User: What is the target, and where does the antibody sit on it? These are the starting sequences.

Target: MRKLINKIKEKFERTVIMMAMLFAQRVILGKCEFEQVPAKLKKQVAGILIDECGMPEVVPSEFGGTKDAETA

Antibody Fv: VH: EVQLVQSGAEVKKPGSSVKVSCKASGGTFSFFIISWVRQAPGQGLEWMGGIFPYDGTTNYAQKFQGRVTITADESTSTAYMELSSLRSEDTAVYYCAREIPAPDGSDSLLFSWGQGTLVTVSS VL: NFMLTQPHSVSESPGKTVTISCTRSSGSIGSSFVYWYQQRPGSAPTTVIYRNYLRRSGVPDRFSGSIDSSSNSASLTISGLKTEDEADYYCQSNDDSLNALVFGGGTKLTVL

Modelled complex:
């Protein structure tokens, strides 16, 4: 019972991370703007873009990026 | 900030194999492609292949098909590239790089590079 | 299957502008994004331009990328040249038919 619950939790977590990665990729590739990322994934997608990819230029300042600084 | 740290330089004889490691420190290992690119002395960059650690899918450049094997170990956040049947022409610096996966396979960005591993093949 | 052709070398004086071309041999330059990498001697490459036009964080705004469909090429333009810009520059795109990364031959930029 406990092993099955842990497997389900791990699978759910990997799925959420994969969805956040797919949205990060879409932002980098210009297939969506960061603002179009689902609200509940925005923080995780911003973290991927800034901390993993080193691309704060595609993330608004509200989420720790620099996108707005050049256009303001 | 994710760093890629590669194994040290190697000297090999013709006909042998080499296995270069690439360890990612920090960040999420399984969800970025690890690609391998080599550079012979005074020459340009040449893509060899890559692996998506999440599902183990590999993709090899046609030139290296049959000689290169790329693997990944999620538990140690380490990718490996093994090149067999070495020749003097294989003398190069071998780089690993993190790549953003394209959902349709149409596009790729190499956003983070390891320091490189010199492999010298001499008799 | 295609190649990306770059001039072997370019040179220009400090303060001037240089353009490095990247010409695709077959199929449209517009079918995939073009990426630009800078490599200083003894160092790993770093990304300077991604997605044809976008500067990576920390890259000066004097670096810019462009696409010219009529010549089937991409270009990296560096204005206000500085001695620190002296490096090798590579373009890269994807070959969808082979699912492969294709690099240009590289351009050595000398700042005199």
């Amino acid at each position: 019972m406990r092993k099955l619950i842990n497997k389900i939790k791990e699978k759910f977590e990997r799925t959420v991370i994969m969805m956040a990665m797919l949205f990060a990729q879409r932002v980098i590739l210009g297939k969506c703007e960061f603002e179009q990322v689902p609200a509940k994934l925005k923080k995780q997608v911003a973290g991927i873009l800034i901390d993993e990819c080193g691309m704060p230029e595609v993330v608004p300042s509200e989420f720790g990026g620099t996108k707005d600084a050049e256009t303001a | 900030e994710v760093q890629l740290v590669q194994s040290g330089a190697e000297v090999k004889k013709p006909g042998s194999s080499v296995k270069v490691s690439c360890k990612a420190s920090g960040g999420t290992f399984s969800f970025f492609i690890i690609s391998w690119v080599r550079q012979a002395p005074g020459q340009g960059l040449e893509w060899m292949g890559g692996i998506f650690p999440y599902d183990g899918t590999t993709n090899y450049a046609q030139k290296f098909q049959g000689r290169v094997t790329i693997t990944a170990d999620e538990s140690t956040s380490t990718a490996y590239m093994e090149l067999s049947s070495l020749r003097s022409e294989d003398t190069a610096v071998y780089y690993c790089a993190r790549e953003i996966p394209a959902p349709d396979g149409s596009d790729s960005l190499l956003f983070s590079w390891g320091q490189g591993t010199l492999v010298t093949v001499s008799s | 299957n295609f190649m990306l052709t770059q001039p072997h070398s370019v040179s220009e004086s400090p303060g001037k502008t240089v353009t490095i071309s990247c010409t695709r041999s077959s199929g449209s330059i517009g079918s995939s994004f073009v990426y630009w990498y800078q490599q200083r001697p003894g160092s790993a490459p770093t990304t300077v331009i991604y997605r044809n036009y976008l500067r990576r964080s920390g890259v000066p705004d004097r670096f810019s990328g462009s696409i010219d469909s009529s010549s089937n090429s991409a270009s990296l333009t560096i204005s206000g040249l500085k001695t620190e810009d002296e490096a090798d520059y590579y373009c890269q795109s994807n070959d969808d038919s082979l699912n492969a990364l294709v690099f240009g031959g590289g351009t050595k930029l000398t700042v005199l």

Model: The target is a cyclic lactone autoinducer peptide. The largely helical site combines residues from Arg14 to Gly30 with a patch around Glu52, Cys53 and Met55. H: and L: mark the antibody's heavy and light chains, each numbered sequentially; unprefixed residues are the target's. All structures and binding effects here are computed, not measured.

User: H:Phe31 rests against Arg14, Ile17, Met18 and Met21, and H:Leu109 against Met55. How do H:Phe31Met and H:Leu109Val alter recognition?

Model: Predicted recognition worsens, so the starting design remains the parent, the best so far. The mutant cannot be placed reliably, leaving no contacts to explain why.

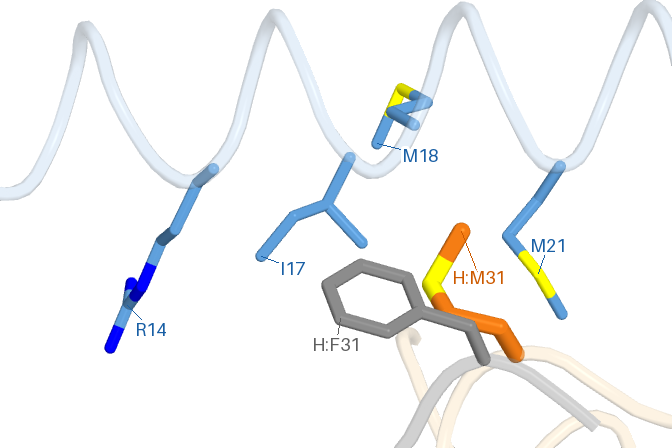
H:Phe31Met beside Arg14, Ile17, Met18 and Met21, with the old side chain gray, the new orange and target residues blue. Only one of the repeated predictions is pictured each time, with dashes for its possible hydrogen bonds; some don't hold up in repeat predictions, and the text doesn't count them.

User: L:Phe33 grazes Leu29. What's L:Phe33Pro likely to do to binding?

Model: Likely nothing, by prediction, and the parent stays. Proline makes no lasting target contact, suggesting the ring contributes little.

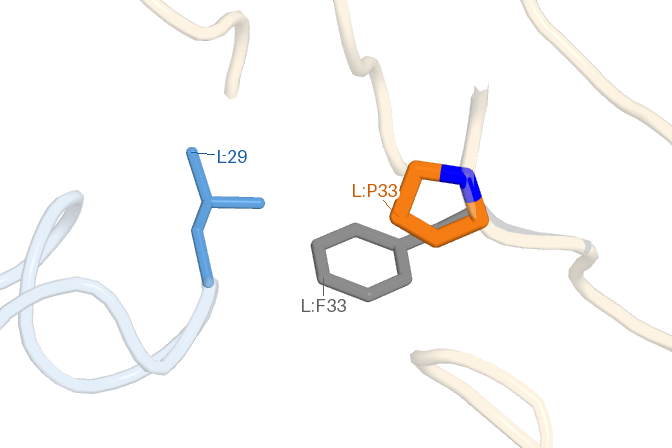
L:Phe33Pro beside Leu29.

User: H:Ser106 brushes Lys31, while L:Ser32 has no regular partner. In what direction, if any, would H:Ser106Ala with L:Ser32Gly move binding?

Model: Computed binding stays put, and neither edit is kept. Neither new residue holds a contact, so both positions seem peripheral.

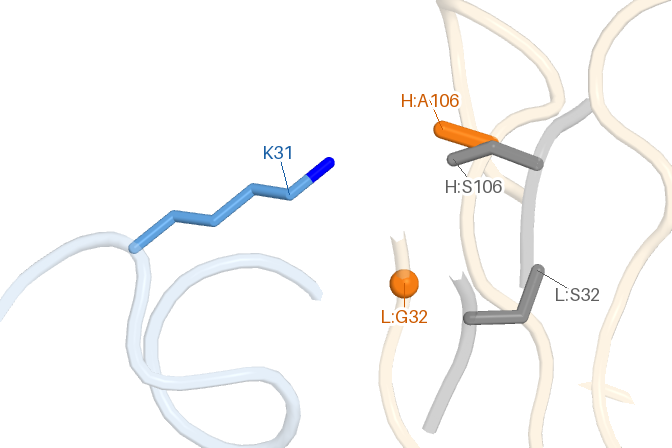
H:Ser106Ala and L:Ser32Gly, shown with Lys31.

User: H:Phe111 lies against Cys53. Will H:Phe111Leu let the binder engage more strongly?

Model: No, about as strongly in the model, so the parent stands. Leucine still meets Cys53, which may suffice, although L:Tyr50 loses its packing against Ile28 and Glu57.

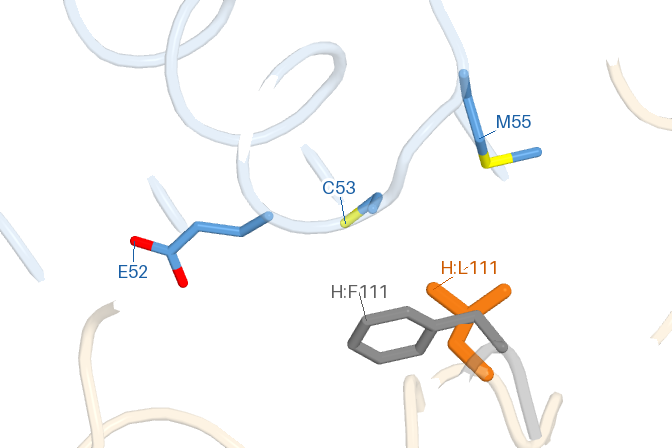
H:Phe111Leu near Glu52, Cys53 and Met55.

User: How do H:Phe31Tyr, on the helix from Arg14 to Met21, and H:Phe111Ile, against Cys53, alter recognition?

Model: Predicted recognition improves, and this becomes the parent. Both positions keep their partners, while hydrogen bonds appear from the H:Tyr54 backbone to Arg14 and from H:Arg98 to the Glu52 backbone. The loops may settle more snugly, but neither edit can be credited alone.

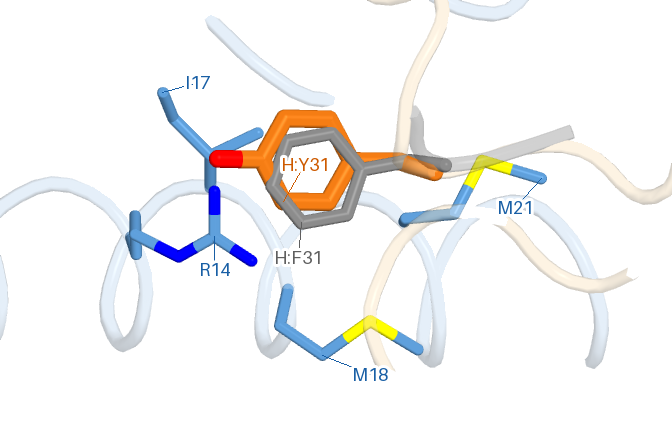
H:Phe31Tyr with Arg14, Ile17, Met18 and Met21.

User: H:Ile100 contacts Gln25, Ile28 and Cys53. L:Arg56 lies along Met55 and hydrogen-bonds to the Cys53 backbone. What are H:Ile100Thr and L:Arg56Lys likely to do?

Model: Likely diminish binding greatly, the predictions say, so both are dropped. Threonine trades Cys53 for Leu29, and lysine keeps Met55 without the hydrogen bond. H:Tyr31 also loses Arg14, and H:Arg98 its bond to the Glu52 backbone. Reduced hydrophobic bulk and the loss of arginine's several hydrogen-bond donors could both matter.

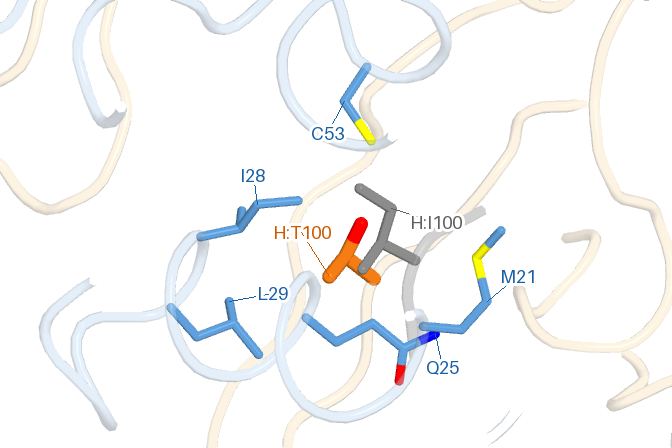
H:Ile100Thr among Gln25, Ile28, Leu29 and Cys53.

User: Next to L:Arg56, with its Cys53 and Met55 contacts, L:Ser57 touches Pro56 and bonds through its backbone to Glu57. Which way, if any, would L:Arg56Gly with L:Ser57Tyr move binding?

Model: Downward, by prediction, and the parent stays. Glycine only skims Glu57, and tyrosine keeps just Pro56. Losing both hydrogen bonds and the Met55 contact probably loosens this edge.

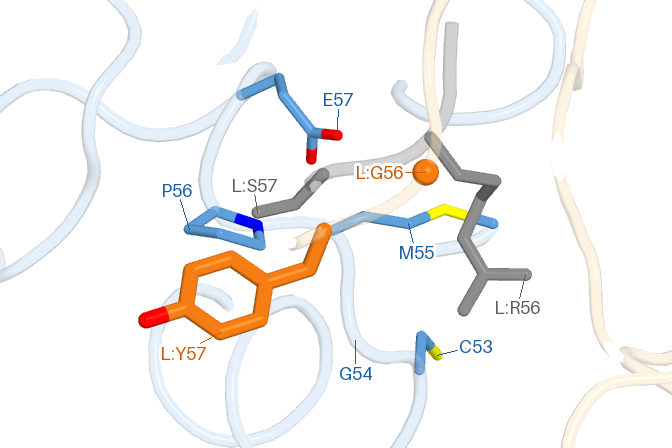
L:Arg56Gly and L:Ser57Tyr beside target residues Cys53 through Glu57.

User: H:Pro101 scarcely reaches Gln25 and Leu29. Will H:Pro101Thr let the binder engage more strongly?

Model: Yes, more strongly in the model, making this the parent. The threonine backbone hydrogen-bonds to Gln25, plausibly because replacing proline frees an amide NH and relaxes the loop. H:Phe32 gains Gln25, H:Ile100 gains Leu29, and H:Val2 pairs backbones with Glu52. In exchange, L:Tyr50 loses Glu57 and H:Arg98 its bond to the Glu52 backbone.

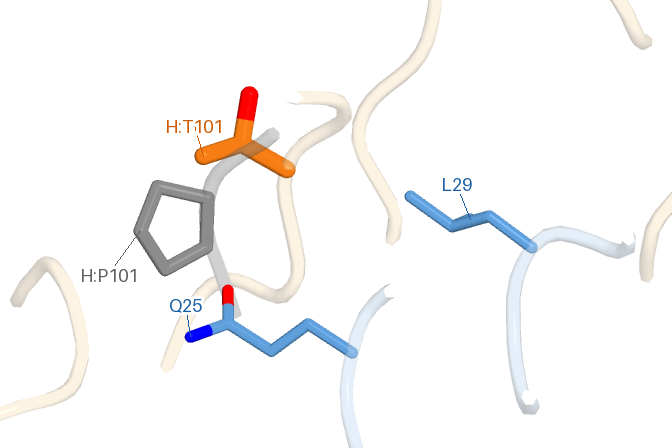
H:Pro101Thr beside Gln25 and Leu29.

User: H:Gly27 lightly touches Glu52, as H:Glu99 does Gln25. How do H:Gly27Arg and H:Glu99Lys alter recognition?

Model: Modelled recognition improves, and both join the parent. Their contacts remain faint. H:Glu1 gains Cys53, while H:Thr28 loses its backbone bond to Glu52 and H:Phe32 loses Gln25. These shifts hardly explain the gain; added positive charge may suit the acidic Asp51, Glu52 and Glu57.

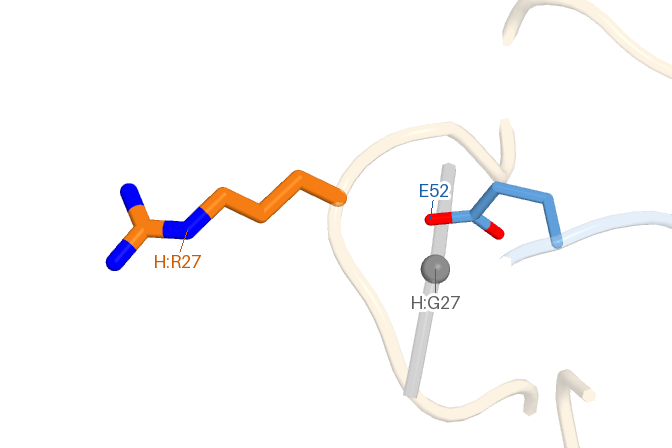
H:Gly27Arg near Glu52.

User: H:Ser30 grazes Arg14, and H:Tyr31 covers Arg14, Ile17, Met18 and Met21. What are H:Ser30Thr and H:Tyr31Lys likely to do?

Model: They are expected to diminish binding, so neither is kept. Lysine retains the three hydrophobic partners, but both edited positions and H:Tyr54 lose Arg14. A positive side chain replacing the ring may repel that arginine.

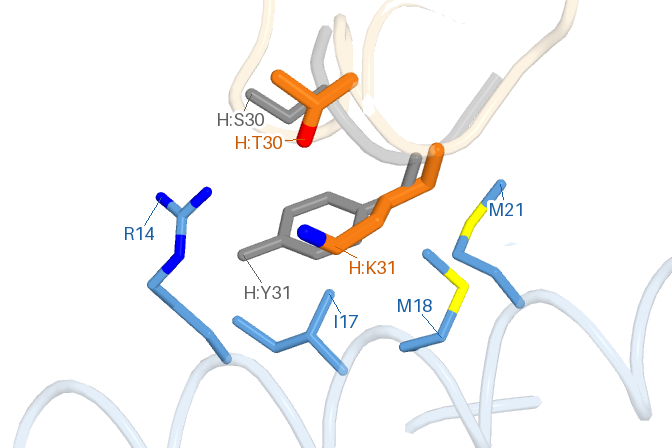
H:Ser30Thr and H:Tyr31Lys with Arg14, Ile17, Met18 and Met21.

User: H:Ser30 just reaches Arg14, and H:Asp107 brushes Leu29 and Lys31. In what direction, if any, would H:Ser30Asp with H:Asp107Met move binding?

Model: Steeply downward, by prediction; the parent stands. Aspartate forms a salt bridge with Arg14, methionine settles against Leu29, and L:Tyr50 bonds to Glu57. However, H:Tyr54 loses its backbone bond to Arg14, and H:Glu1 leaves Cys53 and Gly54. The new contacts may come at the expense of overall fit.

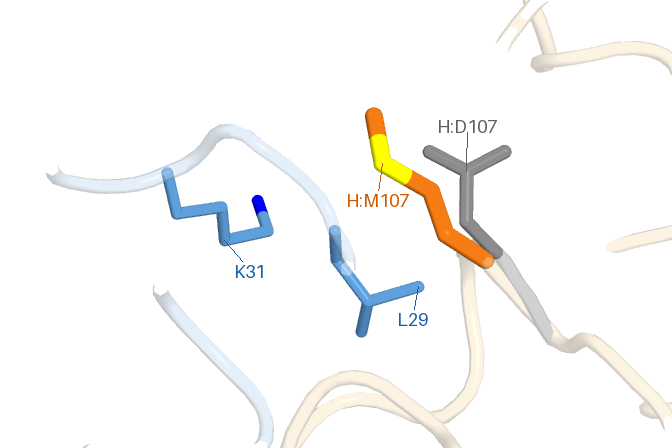
H:Asp107Met beside Leu29 and Lys31.

User: H:Tyr31 sits on the Arg14 helix and H:Ile111 on Cys53. Will the reversions H:Tyr31Phe and H:Ile111Phe let the binder engage more strongly?

Model: No, less strongly in the model, so the parent stays. Both keep their partners, and H:Phe111 adds Met55. L:Tyr50 shifts from Met55 to Ile28, Glu57 and Val58, while H:Glu1 and L:Arg56 lose Gly54. The larger H:Phe111 may crowd this patch, though the missing tyrosine hydroxyl could also matter.

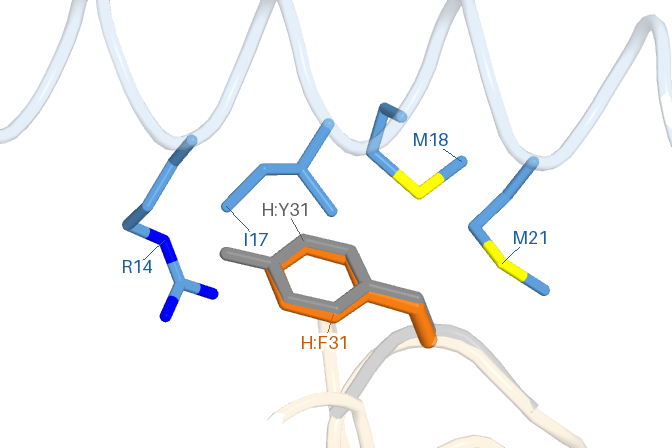
H:Tyr31Phe with Arg14, Ile17, Met18 and Met21.

User: H:Tyr31 has its four helix partners, and L:Tyr50 leans on Met55. How do H:Tyr31Asn and L:Tyr50Asp alter recognition?

Model: Predicted recognition worsens sharply, and both are discarded. Asparagine reaches only Met21, and aspartate sits near the similarly negative Glu57. Lost packing and charge repulsion probably combine.

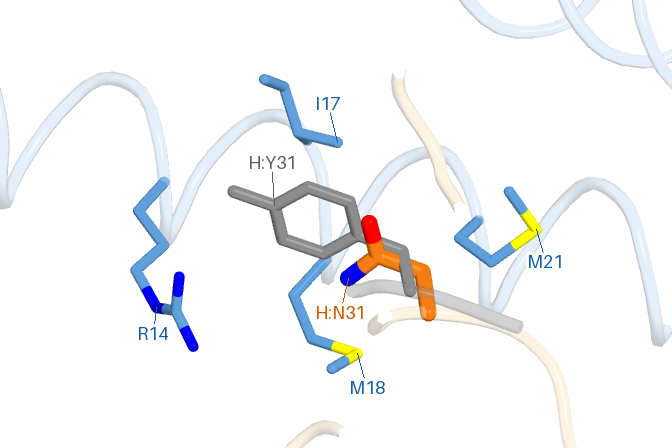
H:Tyr31Asn with Arg14, Ile17, Met18 and Met21.

User: H:Tyr54 contacts Arg14 and Met18, with a backbone bond to Arg14, and L:Tyr35 skims Leu29. What are H:Tyr54Phe and L:Tyr35Arg likely to do?

Model: Likely diminish binding, as computed, so the parent holds. Both positions keep their contacts, leaving the cause unclear. It may be indirect: L:Arg56 loses its Gly54 hydrogen bond and Glu57 salt bridge, although L:Tyr50 gains Ile28 and Glu57.

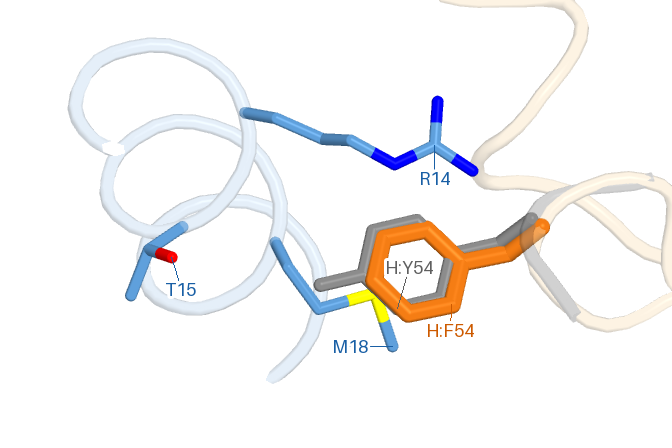
H:Tyr54Phe near Arg14, Thr15 and Met18.

User: H:Arg27 grazes Glu52, and H:Ile111 meets Cys53. Which way, if any, would H:Arg27Gly with H:Ile111Phe move binding?

Model: Downward in the predictions, and neither is kept. Glycine still grazes Glu52. Again H:Phe111 adds Met55 as L:Tyr50 loses it, and L:Arg56 loses its Gly54 bond. The repetition suggests isoleucine fits better here, though removing a positive charge may contribute.

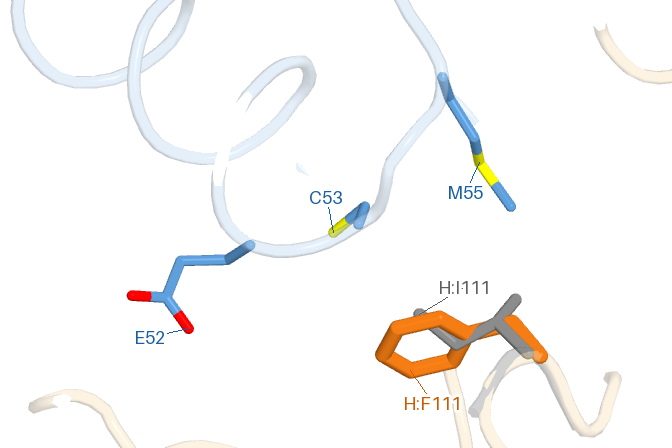
H:Ile111Phe near Glu52, Cys53 and Met55.

User: L:Phe33 brushes Leu29, and L:Arg51 rests against Leu29 and Gly30. Will L:Phe33Val with L:Arg51Leu let the binder engage more strongly?

Model: No, about as strongly by prediction, so the parent stays. Valine has no stable contact and leucine keeps Leu29, suggesting that nonpolar contact there serves without the charge.

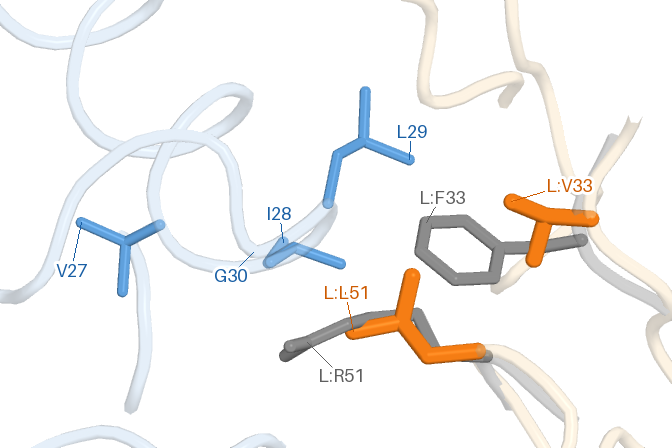
L:Phe33Val and L:Arg51Leu beside Val27, Ile28, Leu29 and Gly30.

User: Which design is best overall?

Model: The one carrying H:Gly27Arg, H:Phe31Tyr, H:Glu99Lys, H:Pro101Thr and H:Phe111Ile. Its predicted binding is far better than the starting design's, and its interface is modelled with confidence.

Sequence: VH: EVQLVQSGAEVKKPGSSVKVSCKASGRTFSYFIISWVRQAPGQGLEWMGGIFPYDGTTNYAQKFQGRVTITADESTSTAYMELSSLRSEDTAVYYCARKITAPDGSDSLLISWGQGTLVTVSS VL: NFMLTQPHSVSESPGKTVTISCTRSSGSIGSSFVYWYQQRPGSAPTTVIYRNYLRRSGVPDRFSGSIDSSSNSASLTISGLKTEDEADYYCQSNDDSLNALVFGGGTKLTVL

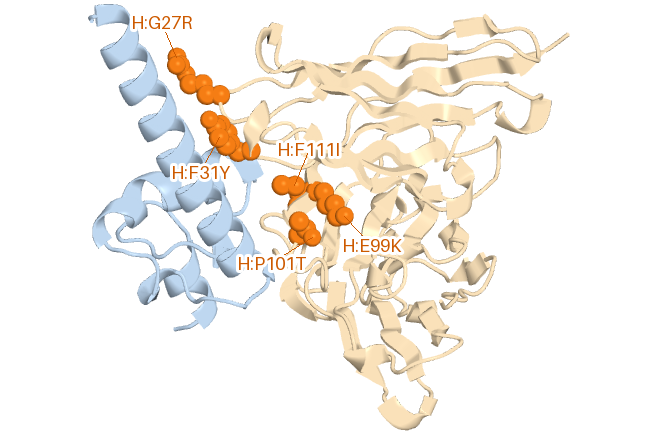
The final complex, with the target pale blue, the binder pale orange and side chains that differ from the start as orange spheres.

User: What does this target want from a binder?

Model: The predictions favor aromatic cover over Arg14, Ile17, Met18 and Met21, supplied by H:Tyr31, H:Phe32, H:Phe52 and H:Tyr54, with H:Glu74 pairing with Arg14. Around Gln25, Ile28 and Leu29, they favor hydrophobic H:Ile100 and a backbone free to hydrogen-bond at H:Thr101, the only gain traced to a single edit.

From Glu52 to Glu57, they favor the H:Arg98 salt bridge, compact H:Ile111 on Cys53, L:Tyr50 on Met55, and hydrogen bonds from L:Arg56 and L:Ser57. Extra positive charge from H:Arg27 and H:Lys99 may help, while L:Phe33 and L:Arg51 appear tolerant of change.

On the evidence of paired edits, they disfavor non-aromatic replacements for H:Tyr31, a polar one for H:Ile100, an acid in place of L:Tyr50, and giving up L:Arg56. They also caution against new contacts that displace existing ones, even an added salt bridge.